# Substitutions in a minibinder against transglycosylase

Target, transglycosylase: MKPVKAKCEVCEHVFRVQMLVARLSNRVDKHYFICPSCKTEFVSYYSNREMRQLQKEISELYKGFRKCYTEEQAKVIQAKIDKKDLEFKWLRDKLRTEIESNLPK

Starting binder: MSPKFERLKRKLYHVFHIQNFLNGMEADQPLTIVLDKDIVGDDKRIKAMFKELADKYGATFDPKTLTINIPAQ

Every structure and binding effect described here was predicted by computation, not measured.

## The binder's loop and its flanks

Taken on its own, serine in place of the binder's Asn23 appeared to disfavor predicted binding strongly. The backbone of this loop residue had hydrogen-bonded to target Arg92, whereas the serine candidate could not be placed reliably on the target. Serine has the same backbone groups, so that bond alone did not explain the result. The starting binder remained the parent sequence, on which the next substitution was made.

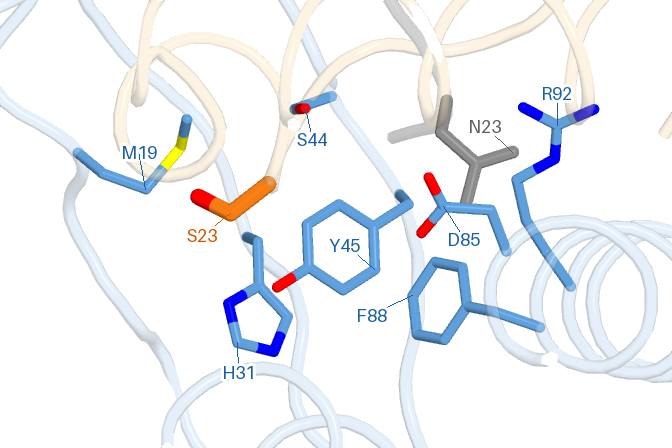
Serine (orange) in place of Asn23 (gray), overlaid on the parent's pose, with target residues in blue, including Asp85, Phe88 and Arg92. In every panel, a dashed line is a polar contact in that particular model; only those that persist from model to model count as bonds in the text.

According to the prediction, methionine in place of Ile18 made the binder worse at holding the target. Both side chains reached from the first helix to target Val4, and binder Ile33 now joined that contact, but hydrogen bonds to target Cys68, Val43 and Glu9 were lost elsewhere. The longer, more flexible methionine may have shifted how the binder sat. Ile18 stayed.

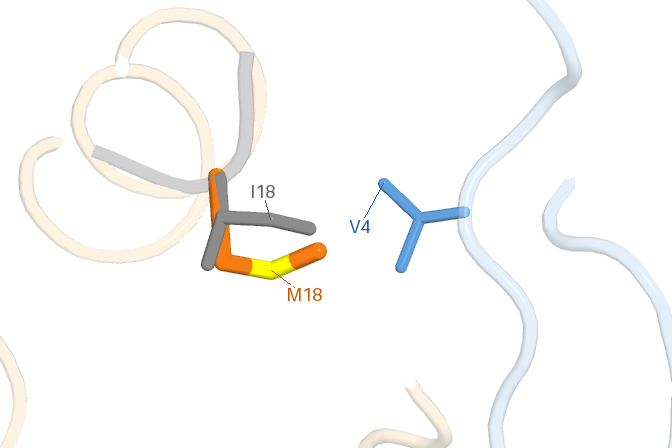
Methionine in place of Ile18, beside target Val4.

Introducing methionine in place of Gln29 kept the binder's predicted affinity about level. This loop position still rested against target Phe42, and it exchanged a hydrogen bond to the backbone of target Val43 for packing against Thr40. Gain and loss plausibly cancelled, and the substitution was not kept.

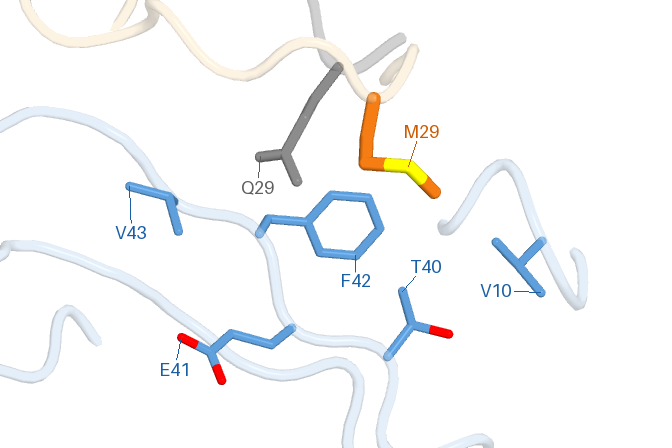
Methionine in place of Gln29, with target Thr40, Phe42 and Val43.

With histidine introduced in place of Leu31, the computed affinity fell sharply. Leucine, on the binder's first strand, had nestled among target Ala6, Phe33 and Phe42, and no dependable complex emerged for the candidate. This nonpolar patch probably offered histidine's ring nitrogens nothing to replace the water they would give up. The parent sequence stood.

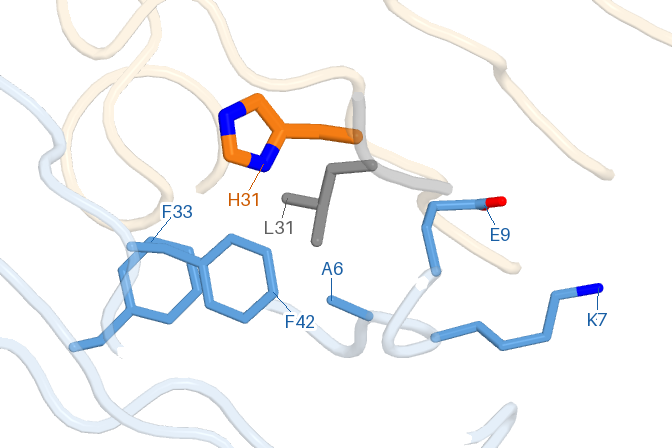
Histidine in place of Leu31, overlaid on the parent's pose near target Ala6, Phe33 and Phe42.

## The first helix and the turn beyond it

By itself, isoleucine in place of Phe21 appeared to weaken modelled binding greatly. The ring had lain against target Val4, Val17 and Phe33, and without it the binder's position became uncertain. Isoleucine is also hydrophobic, which suggested that the site needed the reach or flat shape of phenylalanine as well. Phe21 was retained.

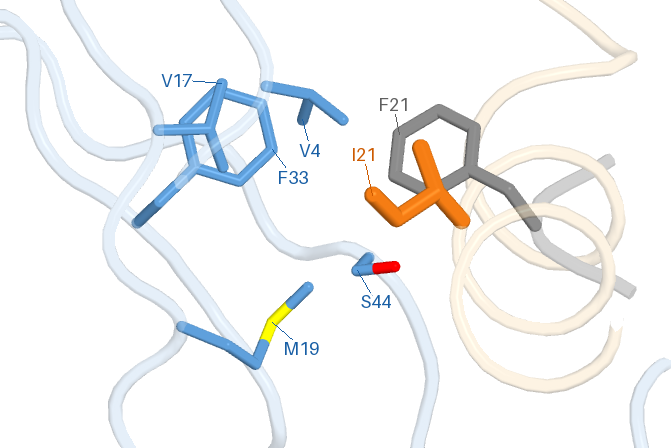
Isoleucine in place of Phe21, with target Val4, Val17 and Phe33.

Valine in place of Tyr13 made the binder better at holding the target, according to the prediction. Tyrosine had touched target Met1, Tyr62 and Phe65, while valine touched only Phe65. Elsewhere, however, binder Lys9 gained packing against target Arg66, and binder Asn20 and the Met25 backbone gained hydrogen bonds to target Gln55 and Arg92, respectively, although one to target Glu9 was lost. A smaller side chain may have let the helix settle more comfortably. This candidate became the parent sequence.

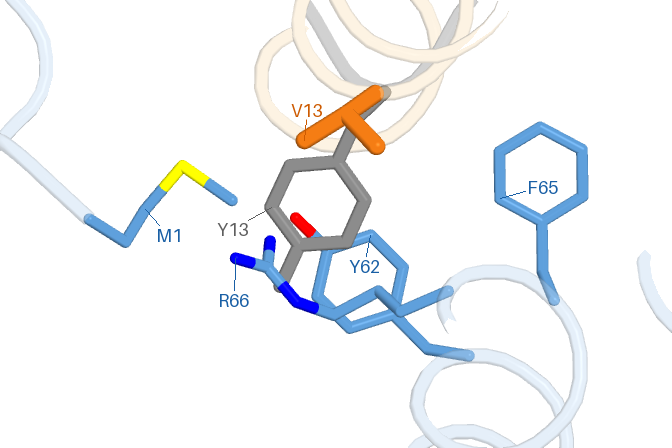
Valine in place of Tyr13, with target Met1, Tyr62, Phe65 and Arg66.

Introducing alanine in place of Gly24 lowered the expected affinity steeply. The glycine backbone had hydrogen-bonded to target Ser44, and the alanine candidate yielded no trustworthy bound arrangement. Glycine fits tight spaces and adopts backbone angles that other residues resist, so even a methyl group could have crowded or strained the loop. Glycine stayed.

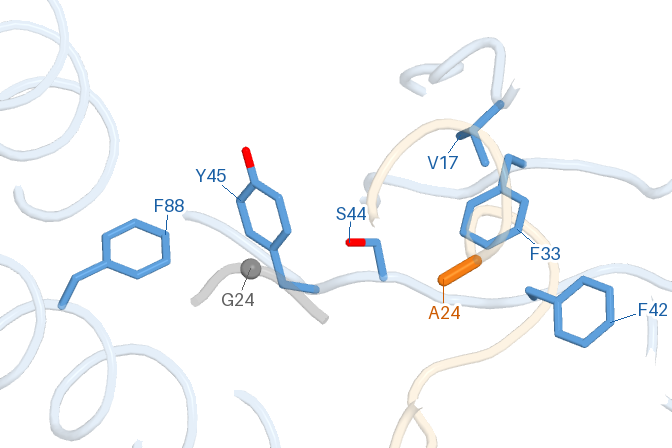
Alanine in place of Gly24, overlaid on the parent's pose near target Phe33, Ser44 and Tyr45.

## The strand and the loop leading into it

With arginine in place of Thr32, the predicted affinity dropped a long way. Backbone pairing with target Lys7 survived, and where threonine had hydrogen-bonded to target Glu9, arginine formed salt bridges with Glu9 and Glu12. It also brought its positive charge close to that of Lys7, and binder Asn20 lost its bond to target Gln55. Those costs may have outweighed the salt bridges, which often contribute little when exposed to water. The candidate was set aside.

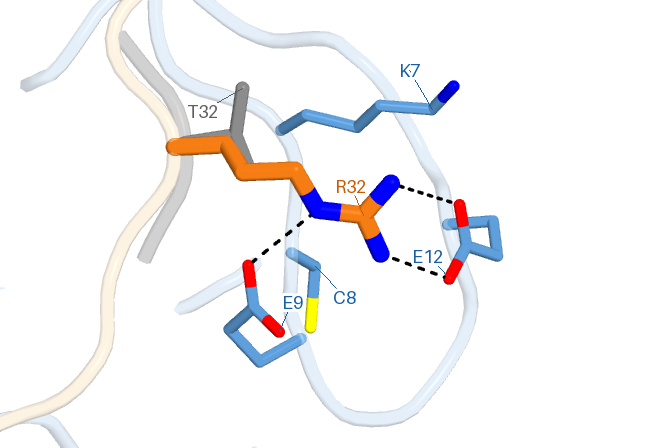
Arginine in place of Thr32, with target Lys7, Glu9 and Glu12.

Taken on its own, phenylalanine in place of Leu31 appeared to favor predicted binding. The ring met target Phe33 and Phe42 but gave up Ala6. Binder Phe21 gained contact with target Met19, and binder Asp28 with target Val43, while the links from binder Gly24 to target Ser44 and binder Met25 to target Phe33 disappeared. Set beside the histidine result, this suggested a patch that preferred a ring only if it was nonpolar. Phe31 joined Val13 in the parent sequence.

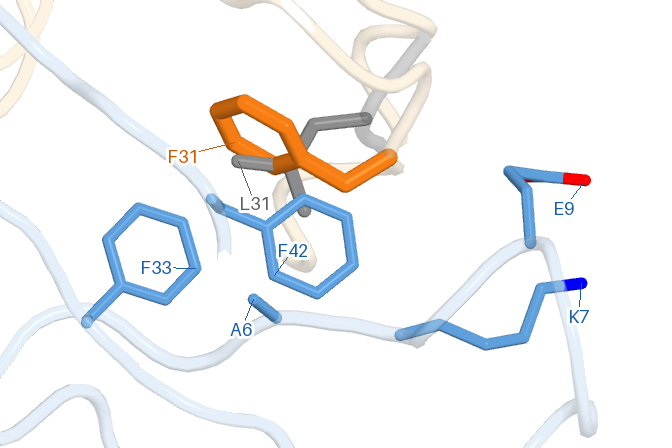
Phenylalanine in place of Leu31, with target Ala6, Phe33 and Phe42.

According to the prediction, leucine in place of Glu26 loosened the binder's hold on the target. Leucine preserved the backbone pairing with target Ser44 and the packing against Arg92 and Arg96, but could not form glutamate's salt bridges to those arginines. That attraction apparently mattered more than relief from the nearby negative charge of target Asp93. Glu26 remained.

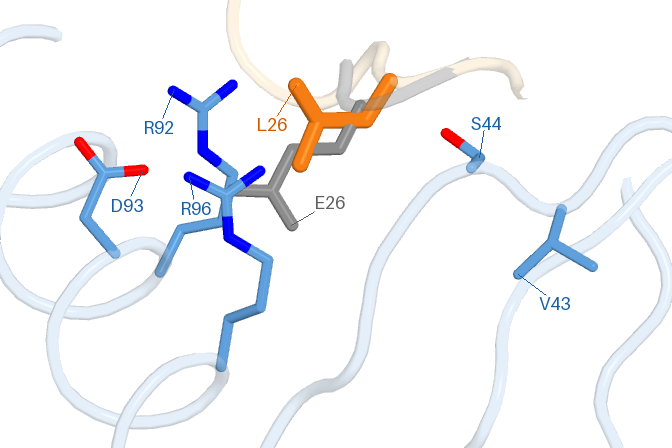
Leucine in place of Glu26, with target Ser44, Arg92, Asp93 and Arg96.

Introducing lysine in place of Gln29 raised the binder's computed affinity. Glutamine in this parent had only leaned on target Phe42, whereas lysine also reached Thr40 and hydrogen-bonded to the backbone of Glu41. Methionine had reached Thr40 without benefit in an earlier parent, so lysine's charged tip was the likelier source of the gain. Lys29 was carried forward.

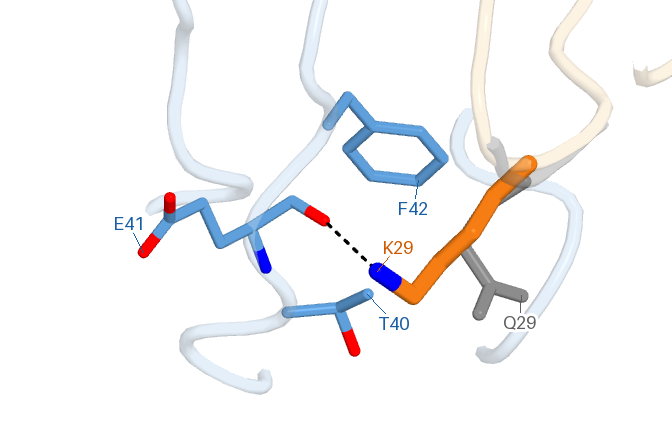
Lysine in place of Gln29, with target Thr40, Glu41 and Phe42.

## The amino terminus and the middle of the loop

With glycine in place of the binder's Met1, the predicted affinity held roughly steady. Methionine had rested on target Tyr69, which glycine only grazed, and binder Lys9 stopped packing against target Arg66. Chain ends are often mobile, which may be why the terminal contact seemed dispensable. The parent sequence was unchanged.

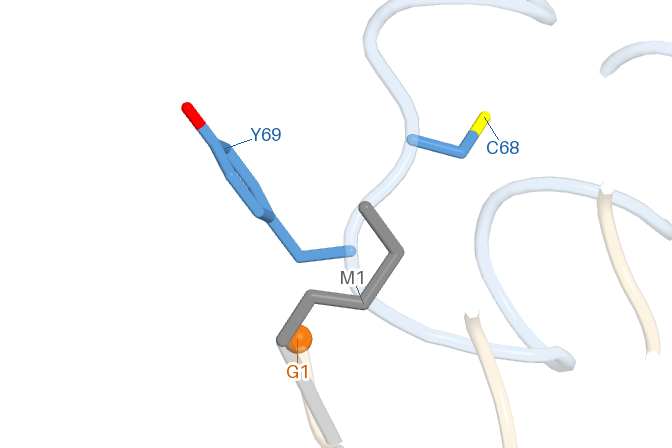
Glycine in place of binder Met1, with target Cys68 and Tyr69.

On its own, tyrosine in place of Asp28 appeared to disfavor modelled binding heavily. Aspartate had hydrogen-bonded to the backbone of target Val43 through both its own backbone and its side chain, whereas tyrosine merely pressed against that residue. Binder His17 also lost its bond to target Lys2. New contacts with target Tyr62, Pro3 and Arg92 seemingly could not make up for these losses, and Asp28 stayed.

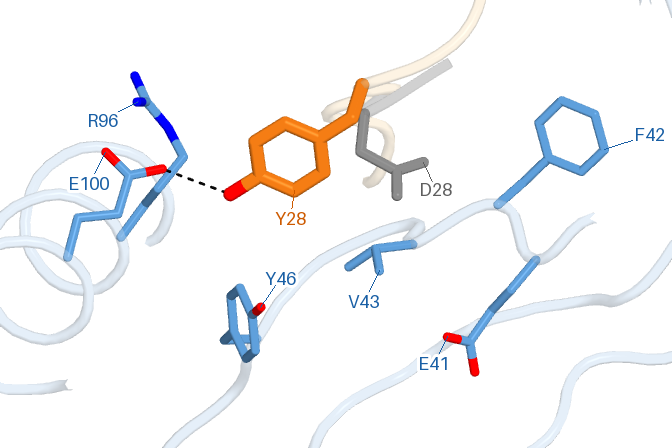
Tyrosine in place of Asp28, with target Glu41, Phe42, Val43 and Arg96.

In the prediction, tyrosine in place of Met25 made the binder much worse at holding the target. It kept methionine's contacts with target Ser44 and Arg92 and added Phe33. Although further contacts appeared elsewhere, binder Phe21 parted from target Val17, and binder Asp28 lost its backbone pairing with target Val43. The rigid ring may have made room for itself by displacing its neighbors. Met25 was kept.

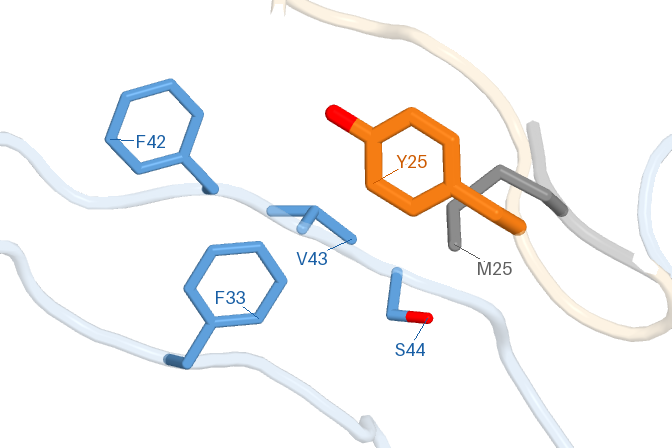
Tyrosine in place of Met25, with target Phe33, Phe42, Val43 and Ser44.

## Side chains across strand, loop and helix

Introducing methionine in place of Val34 left the expected affinity about where it was. Either residue paired its backbone with target Lys5 and lay against it, and methionine additionally reached target Val14. The backbone pairing, common to both, probably mattered more than the extra reach. The parent sequence kept valine.

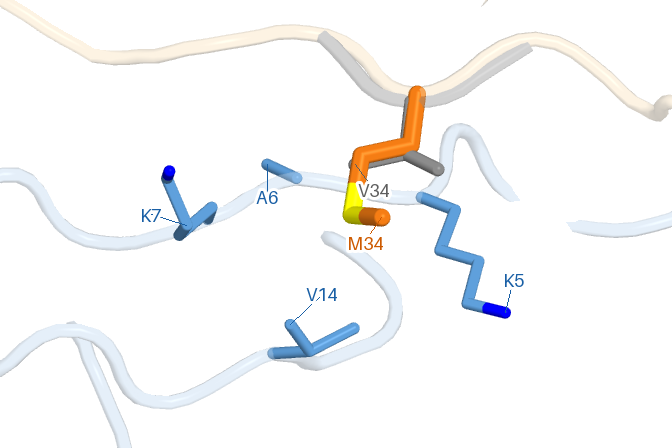
Methionine in place of Val34, with target Lys5 and Val14.

With leucine restored in place of Phe31, the computed affinity fell. Leucine regained target Ala6 alongside Phe33 and Phe42, and some contacts formed elsewhere, but binder Phe21 lost target Met19 and binder Asp28 lost its backbone pairing with target Val43. The reversal agreed with the earlier comparison and suggested that the ring helped position its neighbors. Phe31 remained.

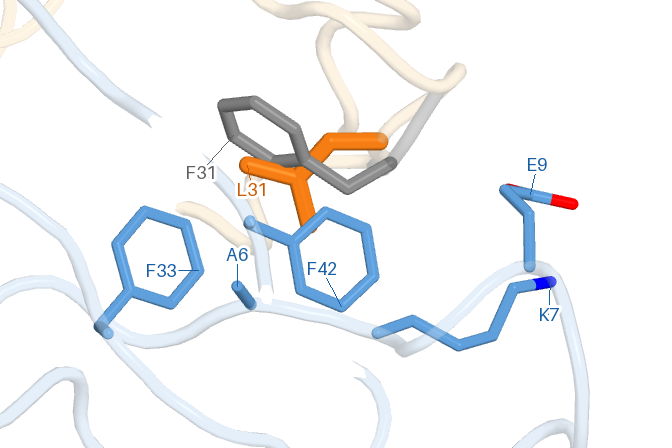
Leucine in place of Phe31, with target Ala6, Phe33 and Phe42.

Taken alone, phenylalanine in place of Asp28 appeared to impair predicted binding severely. Like tyrosine, it touched target Val43 but made none of aspartate's hydrogen bonds to that backbone. The shared result pointed to a bulky ring replacing a short polar group as the problem, with or without a hydroxyl. The candidate was dropped.

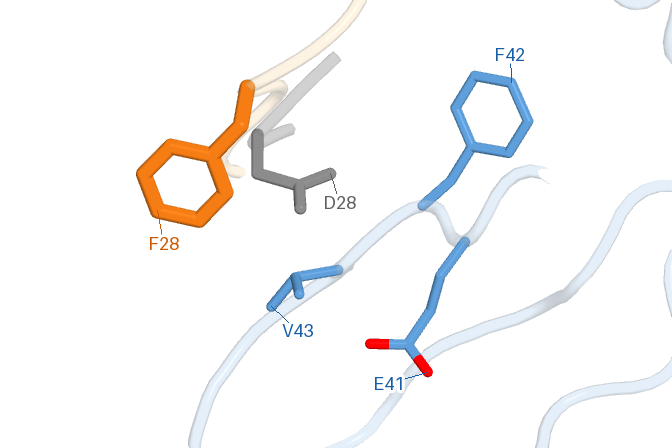
Phenylalanine in place of Asp28, with target Glu41, Phe42 and Val43.

According to the prediction, tryptophan in place of Phe16 made the binder neither clearly better nor worse at holding the target. Both rings sat against target Tyr62 and Phe65, with tryptophan trading Gln78 for Ile81. This helical surface seemed able to accommodate either aromatic, and Phe16 stayed.

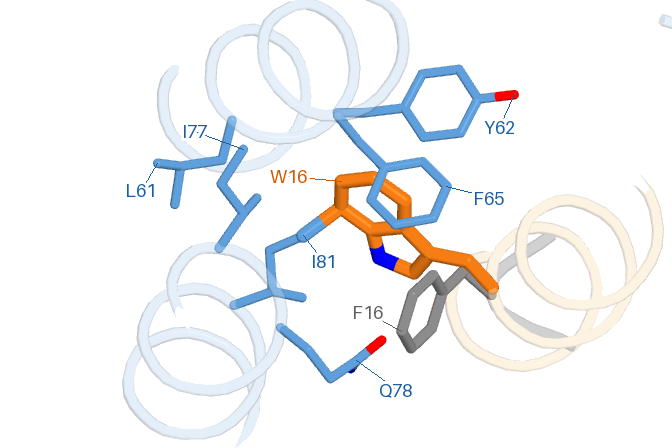
Tryptophan in place of Phe16, with target Tyr62, Phe65, Gln78 and Ile81.

## The interface as a whole

The best design carried valine in place of Tyr13, lysine in place of Gln29 and phenylalanine in place of Leu31. Its predicted binding was far better than that of the start, and its interface was modelled with confidence.

Final binder: MSPKFERLKRKLVHVFHIQNFLNGMEADKPFTIVLDKDIVGDDKRIKAMFKELADKYGATFDPKTLTINIPAQ

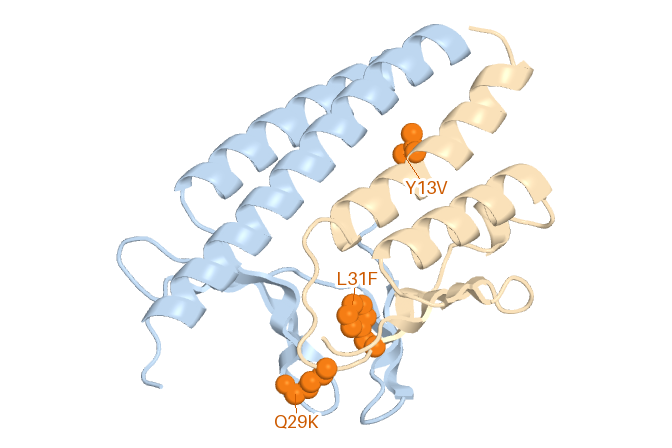
The final complex, with the target in pale blue, the binder in pale orange, and the Val13, Lys29 and Phe31 side chains as orange spheres.

The predictions favored nonpolar rings against the target's strands: binder Phe21 on target Val4, Val17 and Met19, and binder Phe31 on target Phe33 and Phe42. Along the binder's helix, they preferred valine to tyrosine at position 13 and isoleucine to methionine at 18, and accepted either phenylalanine or tryptophan at 16. Positions 1 and 34 tolerated the substitutions tried. The binder's strand paired with the backbone of target Lys5 and Lys7, with a small polar threonine preferred at 32.

In the binder's loop, the predictions favored Asn23, Gly24 and a flexible Met25, an acidic Glu26 facing target Arg92 and Arg96, and Asp28 and Lys29 hydrogen-bonding to the target's backbone. They argued against aromatic bulk at 25 or 28, a polar ring at 31, arginine at 32, and even modest changes such as isoleucine at 21, serine at 23 or alanine at 24. Above all, they favored filling the target's hydrophobic patches while preserving the fit of this loop.